User: The target is a Cro/Cl family transcriptional regulator from an Actinomycetota bacterium, possibly just one domain of it.

Target sequence: MNLAACVNGARRDESVARLRRALAIRAMAANGMSQQAIARELGVSQPAVSQALAASARVSGLDLELVLEAVSPVLKVVAEQRGFSDLAVFGSVARGEAGPESDVDLIVRPPSDAQIADMVSLAQIFSEIVGRHVDVISYGALKEGVDDDIRSEMVRL

Starting nanobody: QVQLVESGGGLVQAGGSLRLSCAASGSDFDVQPMGWYRQAPGKQREVVATSNDDGVTRYADSVKGRFTISRDNDKNTVDLQMNNLKPEDTADYYCRAAIRRPGRLPRIYWGQGTQVTVSS

Predicted starting complex, target first:
Amino acid sequence: MNLAACVNGARRDESVARLRRALAIRAMAANGMSQQAIARELGVSQPAVSQALAASARVSGLDLELVLEAVSPVLKVVAEQRGFSDLAVFGSVARGEAGPESDVDLIVRPPSDAQIADMVSLAQIFSEIVGRHVDVISYGALKEGVDDDIRSEMVRL
Amino acid sequence: QVQLVESGGGLVQAGGSLRLSCAASGSDFDVQPMGWYRQAPGKQREVVATSNDDGVTRYADSVKGRFTISRDNDKNTVDLQMNNLKPEDTADYYCRAAIRRPGRLPRIYWGQGTQVTVSS
């Protein structure tokens, strides 16, 4: 690695961090917090919250790999707050073949008492946060021998 | 710093064999899917074979029965044994892995590629 690569790496890290902050704020709003409540929780001004939400509206036009790197910790927190664990990605994203308009395919481990509605609700809030369609399946839906393509490519987040 | 180091490419006559090897160099990381991709001139990069850390594998239809992927989780290596090579297998072959460092998110890494040329 040379010094130019160090600079370029740092520039990417800054982009990821900025986007993650905006997506985390978007997740707070998707969970029902008002912009005033978000501002109070974060110790920032309400205009700063509004600006972050406006910036996050363009997520669907960004490089999906960048979005995933930024959004993954946010999605993990949202999942954990609802009792889900072991979040993973599969499909075109996991294969590095995703384009700007690709769907995001995720796998989760639901809590033992989860209902179908809990899975639907999780997929809906994930889609709202990511700004594009998110499909969510459970590990229990994967069958050995049948879903080997998913199992061979999935990436735990 | 994590690097994927490839080896084993070269020139071989049709019907011959080559073995590609890829190692994830560095320390204190968790390697998840590892696999081989290839790109021929003027074509899109395509998956050849993948292996996750639980041993589940998948092959492209065009290489089934001729190529074998094998993985060593202790050494973080993945090898691709390529038998009965055909001119259409000529491509740059790339190792790819999803690697997680402690306290970090998994990231996708690519090797620099190794050229395989199969002469008729």

Where does the nanobody sit?

Model: It is modelled against helices and loops around target E69 to P73, A94 and R95, and the C-terminal stretch from D148 to L157. All structures and binding outcomes here are computed, not measured. Numbering runs sequentially along each chain, without an antibody scheme. Each mutant is compared with the reference, the best design so far.

User: Does N52Y improve binding, or is it a liability?

Model: It's a predicted liability. In CDR2, N52 hydrogen-bonds to the backbone of target R151 and M154 and rests against S152. The mutant has no reliable placement, but a bulky ring probably cannot reproduce the small amide's bonds.

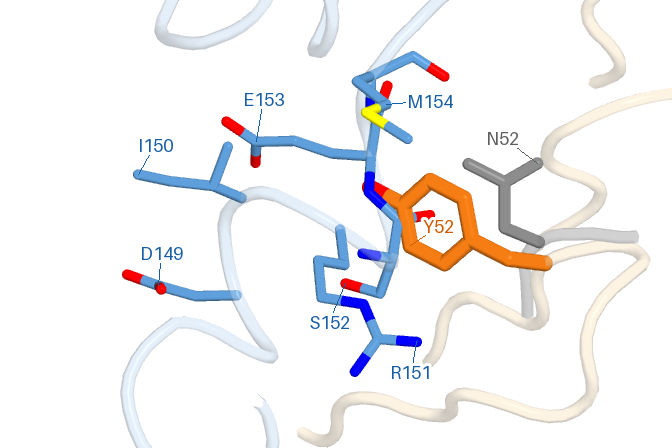
N52Y overlaid on the reference pose near target R151, S152 and M154, with the old side chain gray, the new one orange and target residues blue. Each close-up shows one of several predicted models, with close polar atoms joined by dashes; the discussion ignores those that don't recur across predictions.

User: Would you expect V56S+R100V to help this binder engage the target?

Model: No, it should hinder engagement. V56 in CDR2 lies against target D148, R151 and S152, while R100 in CDR3 only grazes target L157. The mutant's pose is uncertain. Serine may cover that patch too poorly, though either change could be responsible.

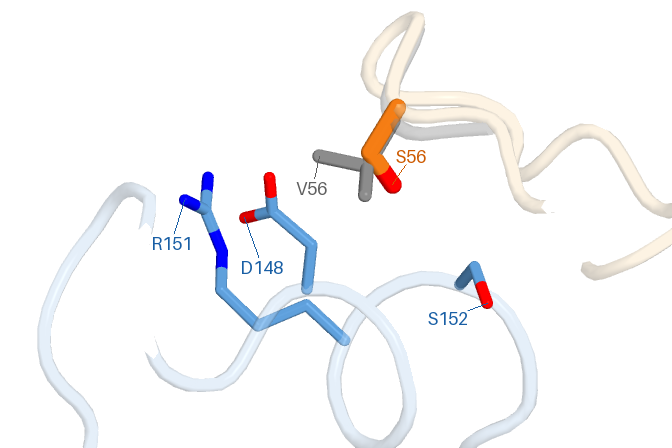
V56S overlaid on the reference pose beside target D148, R151 and S152.

User: Is S51L+R58K likely to hurt the interaction?

Model: Yes, it's predicted to hurt. Both sit in CDR2, where S51 brushes target S152 and R58 leans on target D149. No dependable pose emerges, so the contacts cannot explain the loss.

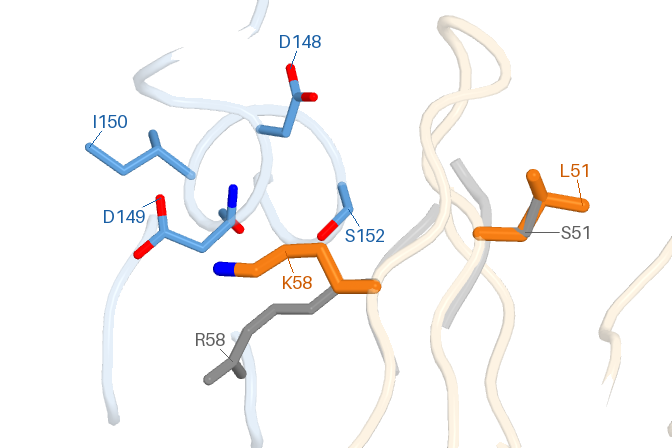
S51L+R58K overlaid on the reference pose near target D149 and S152.

User: Is R96G an improvement or a liability?

Model: Neither; it's predicted to be neutral, and R96 stays. Glycine gives up this CDR3 residue's hydrogen bond to the target A94 backbone, while binder L105 picks up contact with target E69. That bond seems dispensable in this design.

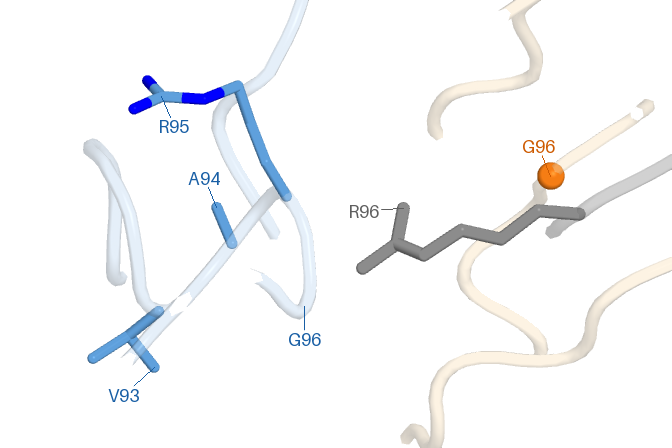
R96G beside target V93, A94 and R95.

User: Should D53L+L105K help engagement?

Model: No, it's expected to hinder it. D53 in CDR2 forms a salt bridge with target R156, and L105 in CDR3 covers target S72 and P73. Removing the charge pair is a plausible cause, but the mutant cannot be placed with confidence and neither change is isolated.

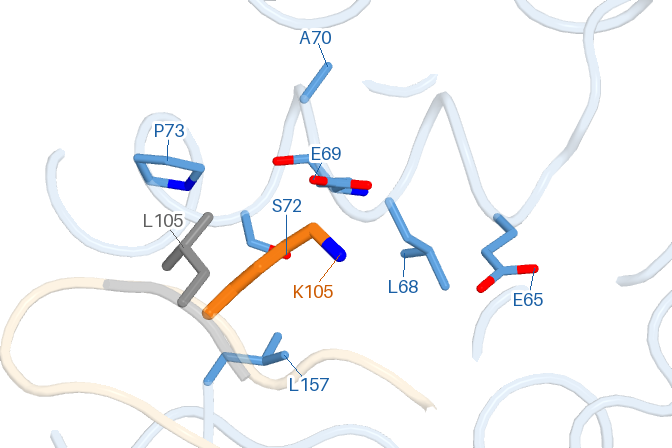
L105K overlaid on the reference pose near target E69, S72 and P73.

User: Is R96L+I108L likely to hurt the interaction?

Model: Yes, predicted binding weakens. In CDR3, R96 bonds to the backbone of target A94, a residue I108 hardly reaches. A leucine side chain cannot make that bond, but glycine loses it harmlessly. With no trustworthy pose, the cause remains open.

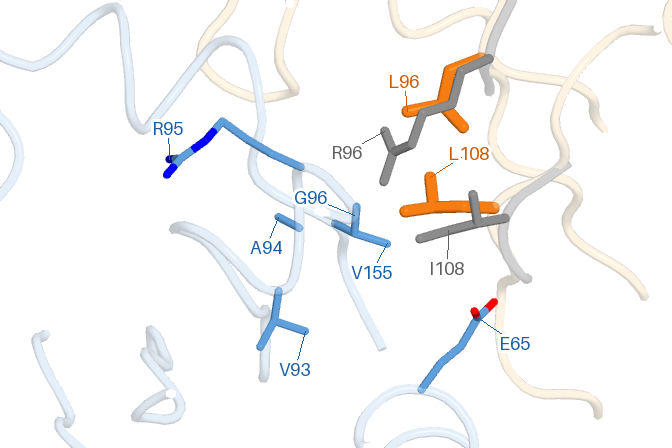
R96L+I108L overlaid on the reference pose near target E65, A94 and V155.

User: Does I108F improve binding, or is it a liability?

Model: It improves predicted binding and becomes the reference. Where isoleucine only skims target A94, phenylalanine lies against E65, A94 and V155, suggesting that the ring fills spare room. Binder R100 also gains a hydrogen bond to the target L157 backbone, and binder R107 a salt bridge with target D13.

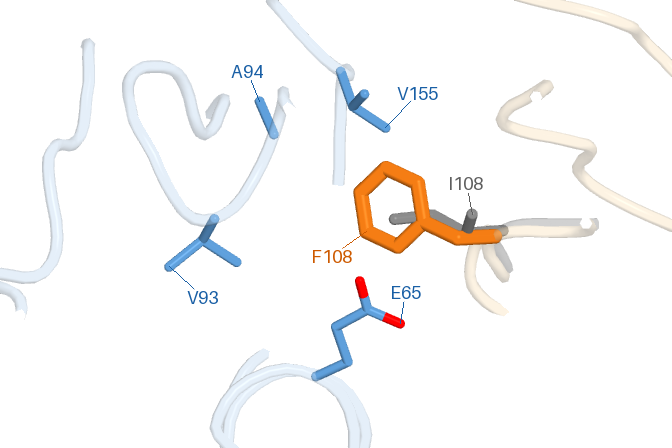
I108F among target E65, V93, A94 and V155.

User: Would you expect L105W to help engagement?

Model: No, modelled engagement seems unaffected, so leucine stays. The larger ring keeps target P73 and trades E69 and S72 for K76 and L157. Elsewhere, binder R107 meets target R12, while binder T50 loses its hydrogen bond to target S152. Gains and losses may cancel.

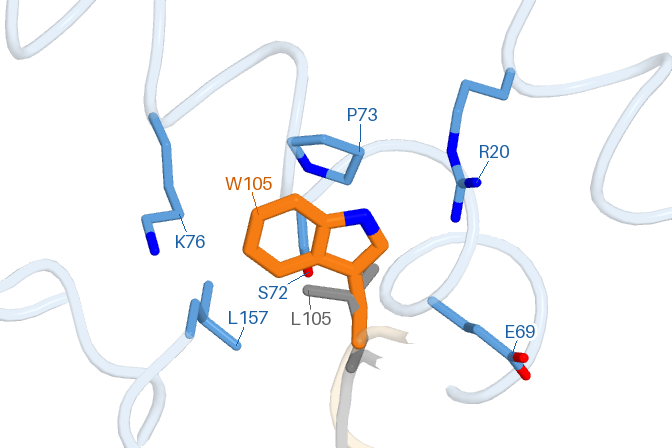
L105W near target S72, P73, K76 and L157.

User: Is V56H likely to hurt the interaction?

Model: No, it's predicted to help, and it is carried forward. Histidine touches target D148, R151 and S152, just as valine does, but its polar ring may suit that polar patch better. Binder P33 also gains contact with target M154, and binder N52 a bond to that residue's backbone.

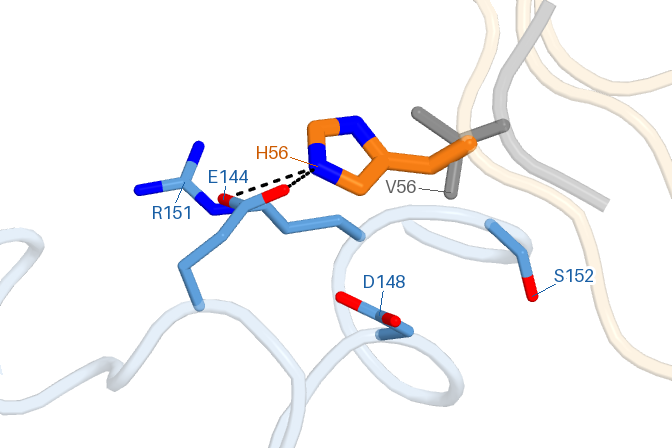
V56H against target D148, R151 and S152.

User: Is R107D+F108Y an improvement or a liability?

Model: It's a large predicted liability. In CDR3, R107 forms salt bridges with target D13 and E69, whereas aspartate holds no lasting contact and may be repelled. Y108 leaves target E65 and V155 and hydrogen-bonds to the V93 and A94 backbone. The pose shifts, and binder Y37 loses target R95. Either change could drive this.

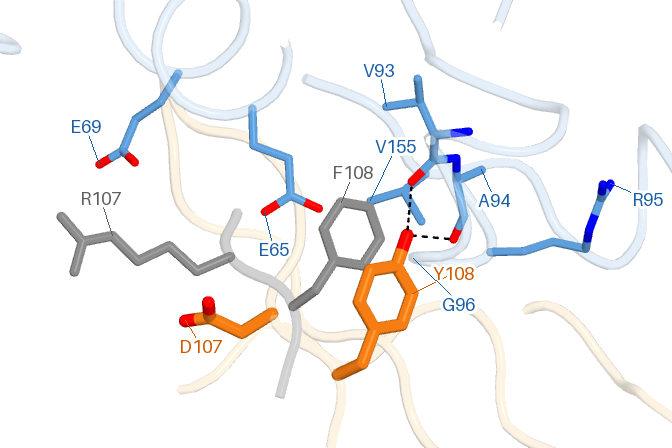
R107D+F108Y near target E65, E69, V93 and A94.

User: Would R96K help the binder engage?

Model: No, it's expected to hinder engagement severely. In this reference, R96 pairs with target E65 and bonds to the backbone of V93 and A94. Lysine keeps only the A94 bond, perhaps because it lacks arginine's forked head. Binder R58 also loses its salt bridge to target D149. The neutral R96G comes from a design without this fuller network, which may explain the difference.

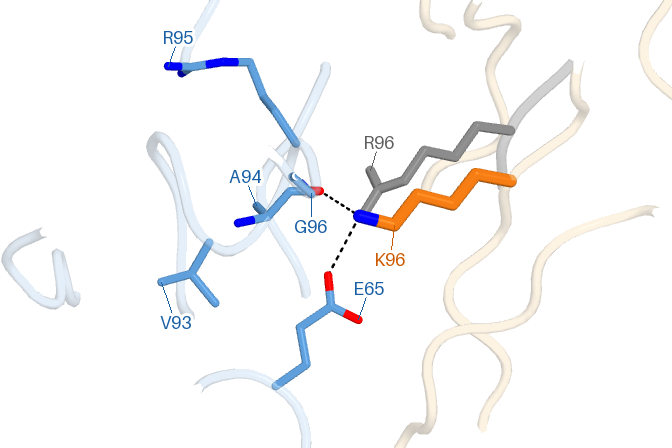
R96K beside target E65, V93 and A94.

User: Is L105N likely to hurt the interaction?

Model: No, it's predicted to help, and it joins the reference. Asparagine rests on target S72 and P73 as leucine does. Binder R107 gains contact with target R12 but loses its salt bridge to E69, so the contacts offer no clear explanation.

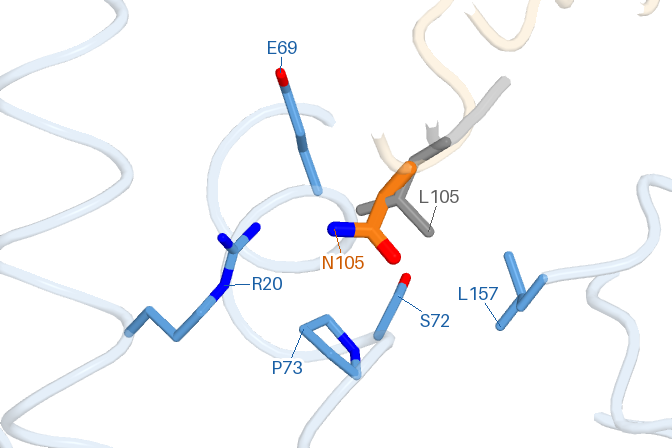
L105N near target R20, S72 and P73.

User: Does D30S+R100E improve binding, or is it a liability?

Model: It improves predicted binding, and both changes are kept. D30 in CDR1 gives up a salt bridge with target R156. Binder R100 gives up backbone bonds to target R156 and L157, and neither new residue makes a stable contact. Removing R100's positive charge from beside target K76 may relieve repulsion, and binder N105 gains a hydrogen bond to target R20. Neither change can take the credit alone.

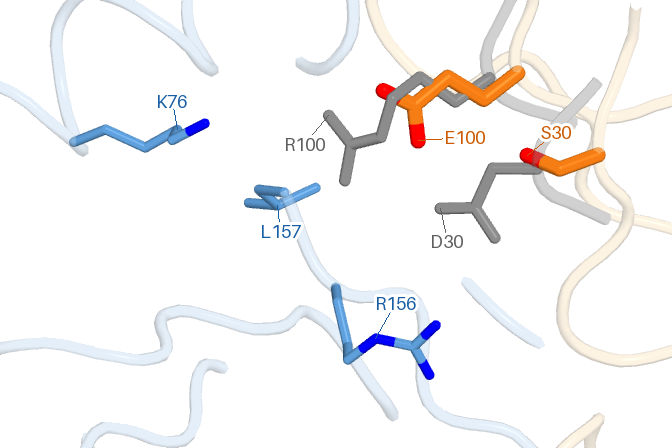
D30S+R100E with target K76, R156 and L157.

User: Would you expect A98M to help engagement?

Model: No, modelled engagement falls sharply. Both side chains touch target V155 from CDR3. Despite some new contacts elsewhere, binder Q32 loses a hydrogen bond to target R156, and binder P33 loses target E153 and M154. The longer side chain may push CDR1 away.

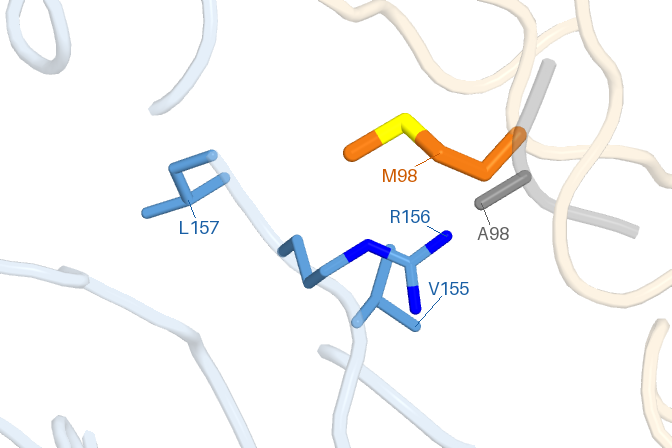
A98M beside target V155, R156 and L157.

User: Is S51L+F108L likely to hurt the interaction?

Model: Yes, the predicted loss is large. Binder position 51 still only brushes target S152. L108 keeps target E65 but loses V93, A94 and V155, which fits a need for the ring. However, S51L appears in two weaker mutants and may contribute.

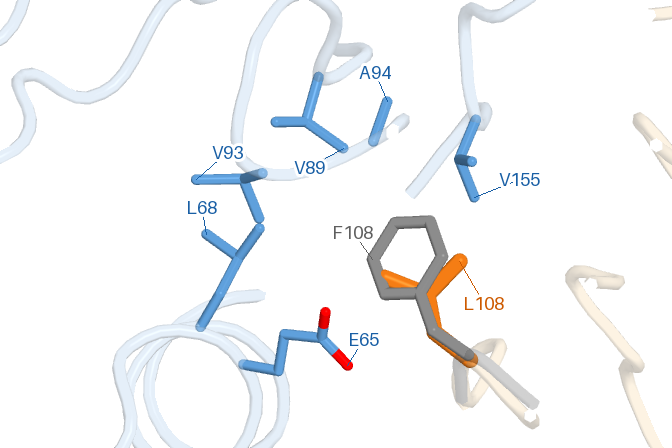
F108L among target E65, V93, A94 and V155.

User: Is R104S+R107W an improvement or a liability?

Model: It's a predicted liability. In this reference, CDR3 residues R104 and R107 form salt bridges with target D13 and E69, respectively. Serine makes no lasting contact, while tryptophan lies on target E65, L68 and E69 and hydrogen-bonds to E69. The added packing apparently cannot replace two charge pairs.

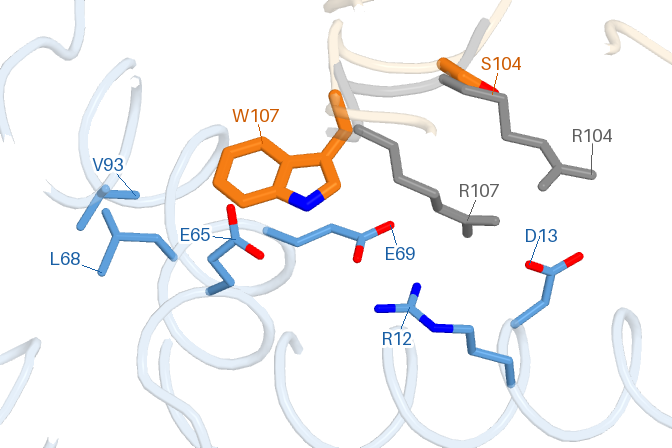
R104S+R107W near target D13, E65, L68 and E69.

User: Should R58N help engagement?

Model: No, predicted engagement is about the same, so R58 stays. Asparagine touches target D148 and D149 without arginine's salt bridges to D149 and E153. It also removes a positive charge near target R95, which may offset that loss.

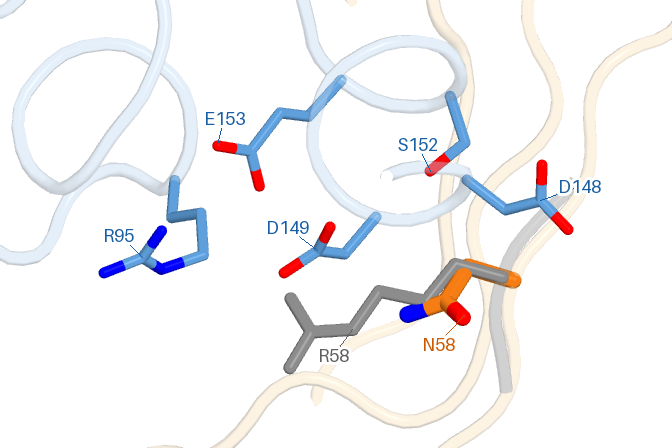
R58N near target R95, D148, D149 and E153.

User: Is R107T likely to hurt the interaction?

Model: Yes, it's predicted to hurt. Threonine still touches target E69 but loses the salt bridge and the contact with target R12. Every mutant replacing R107 fares worse, suggesting that its reach and charge suit this spot, even beside the positive R12.

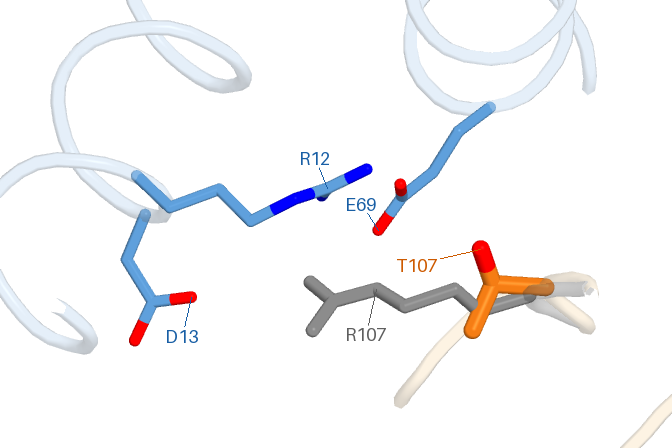
R107T near target R12, D13 and E69.

User: Which design comes out best overall?

Model: The one carrying D30S+V56H+R100E+L105N+I108F. Its predicted binding is far better than the starting nanobody's, and its interface is modelled with confidence.

Final sequence: QVQLVESGGGLVQAGGSLRLSCAASGSDFSVQPMGWYRQAPGKQREVVATSNDDGHTRYADSVKGRFTISRDNDKNTVDLQMNNLKPEDTADYYCRAAIERPGRNPRFYWGQGTQVTVSS

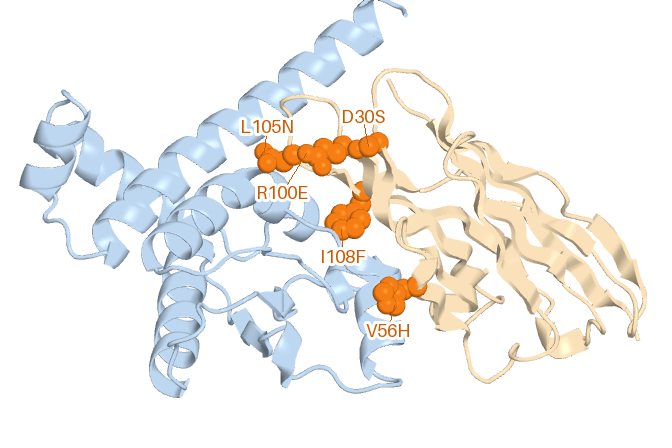
The final complex, with the target pale blue, the binder pale orange and side chains that differ from the start as orange spheres.

User: What does this target want from a binder?

Model: In CDR3, the predictions favor phenylalanine at 108 against target V93, A94 and V155, arginine at 96 reaching target E65 and nearby backbone, and arginine at 107 by target E69. They also favor a small residue at binder position 98 and asparagine at 105.

In CDR2, they favor histidine at 56 and a compact asparagine at 52 bonding to the target backbone, while 58 tolerates losing its charge. Binder Q32, P33 and D53 hold the target's C-terminal stretch, though none is tested alone, and S30 with E100 is favored as a pair.

The predictions argue against bulk at binder positions 52 and 98, lysine at 96, and removing the positive charges that face target D13 and E69.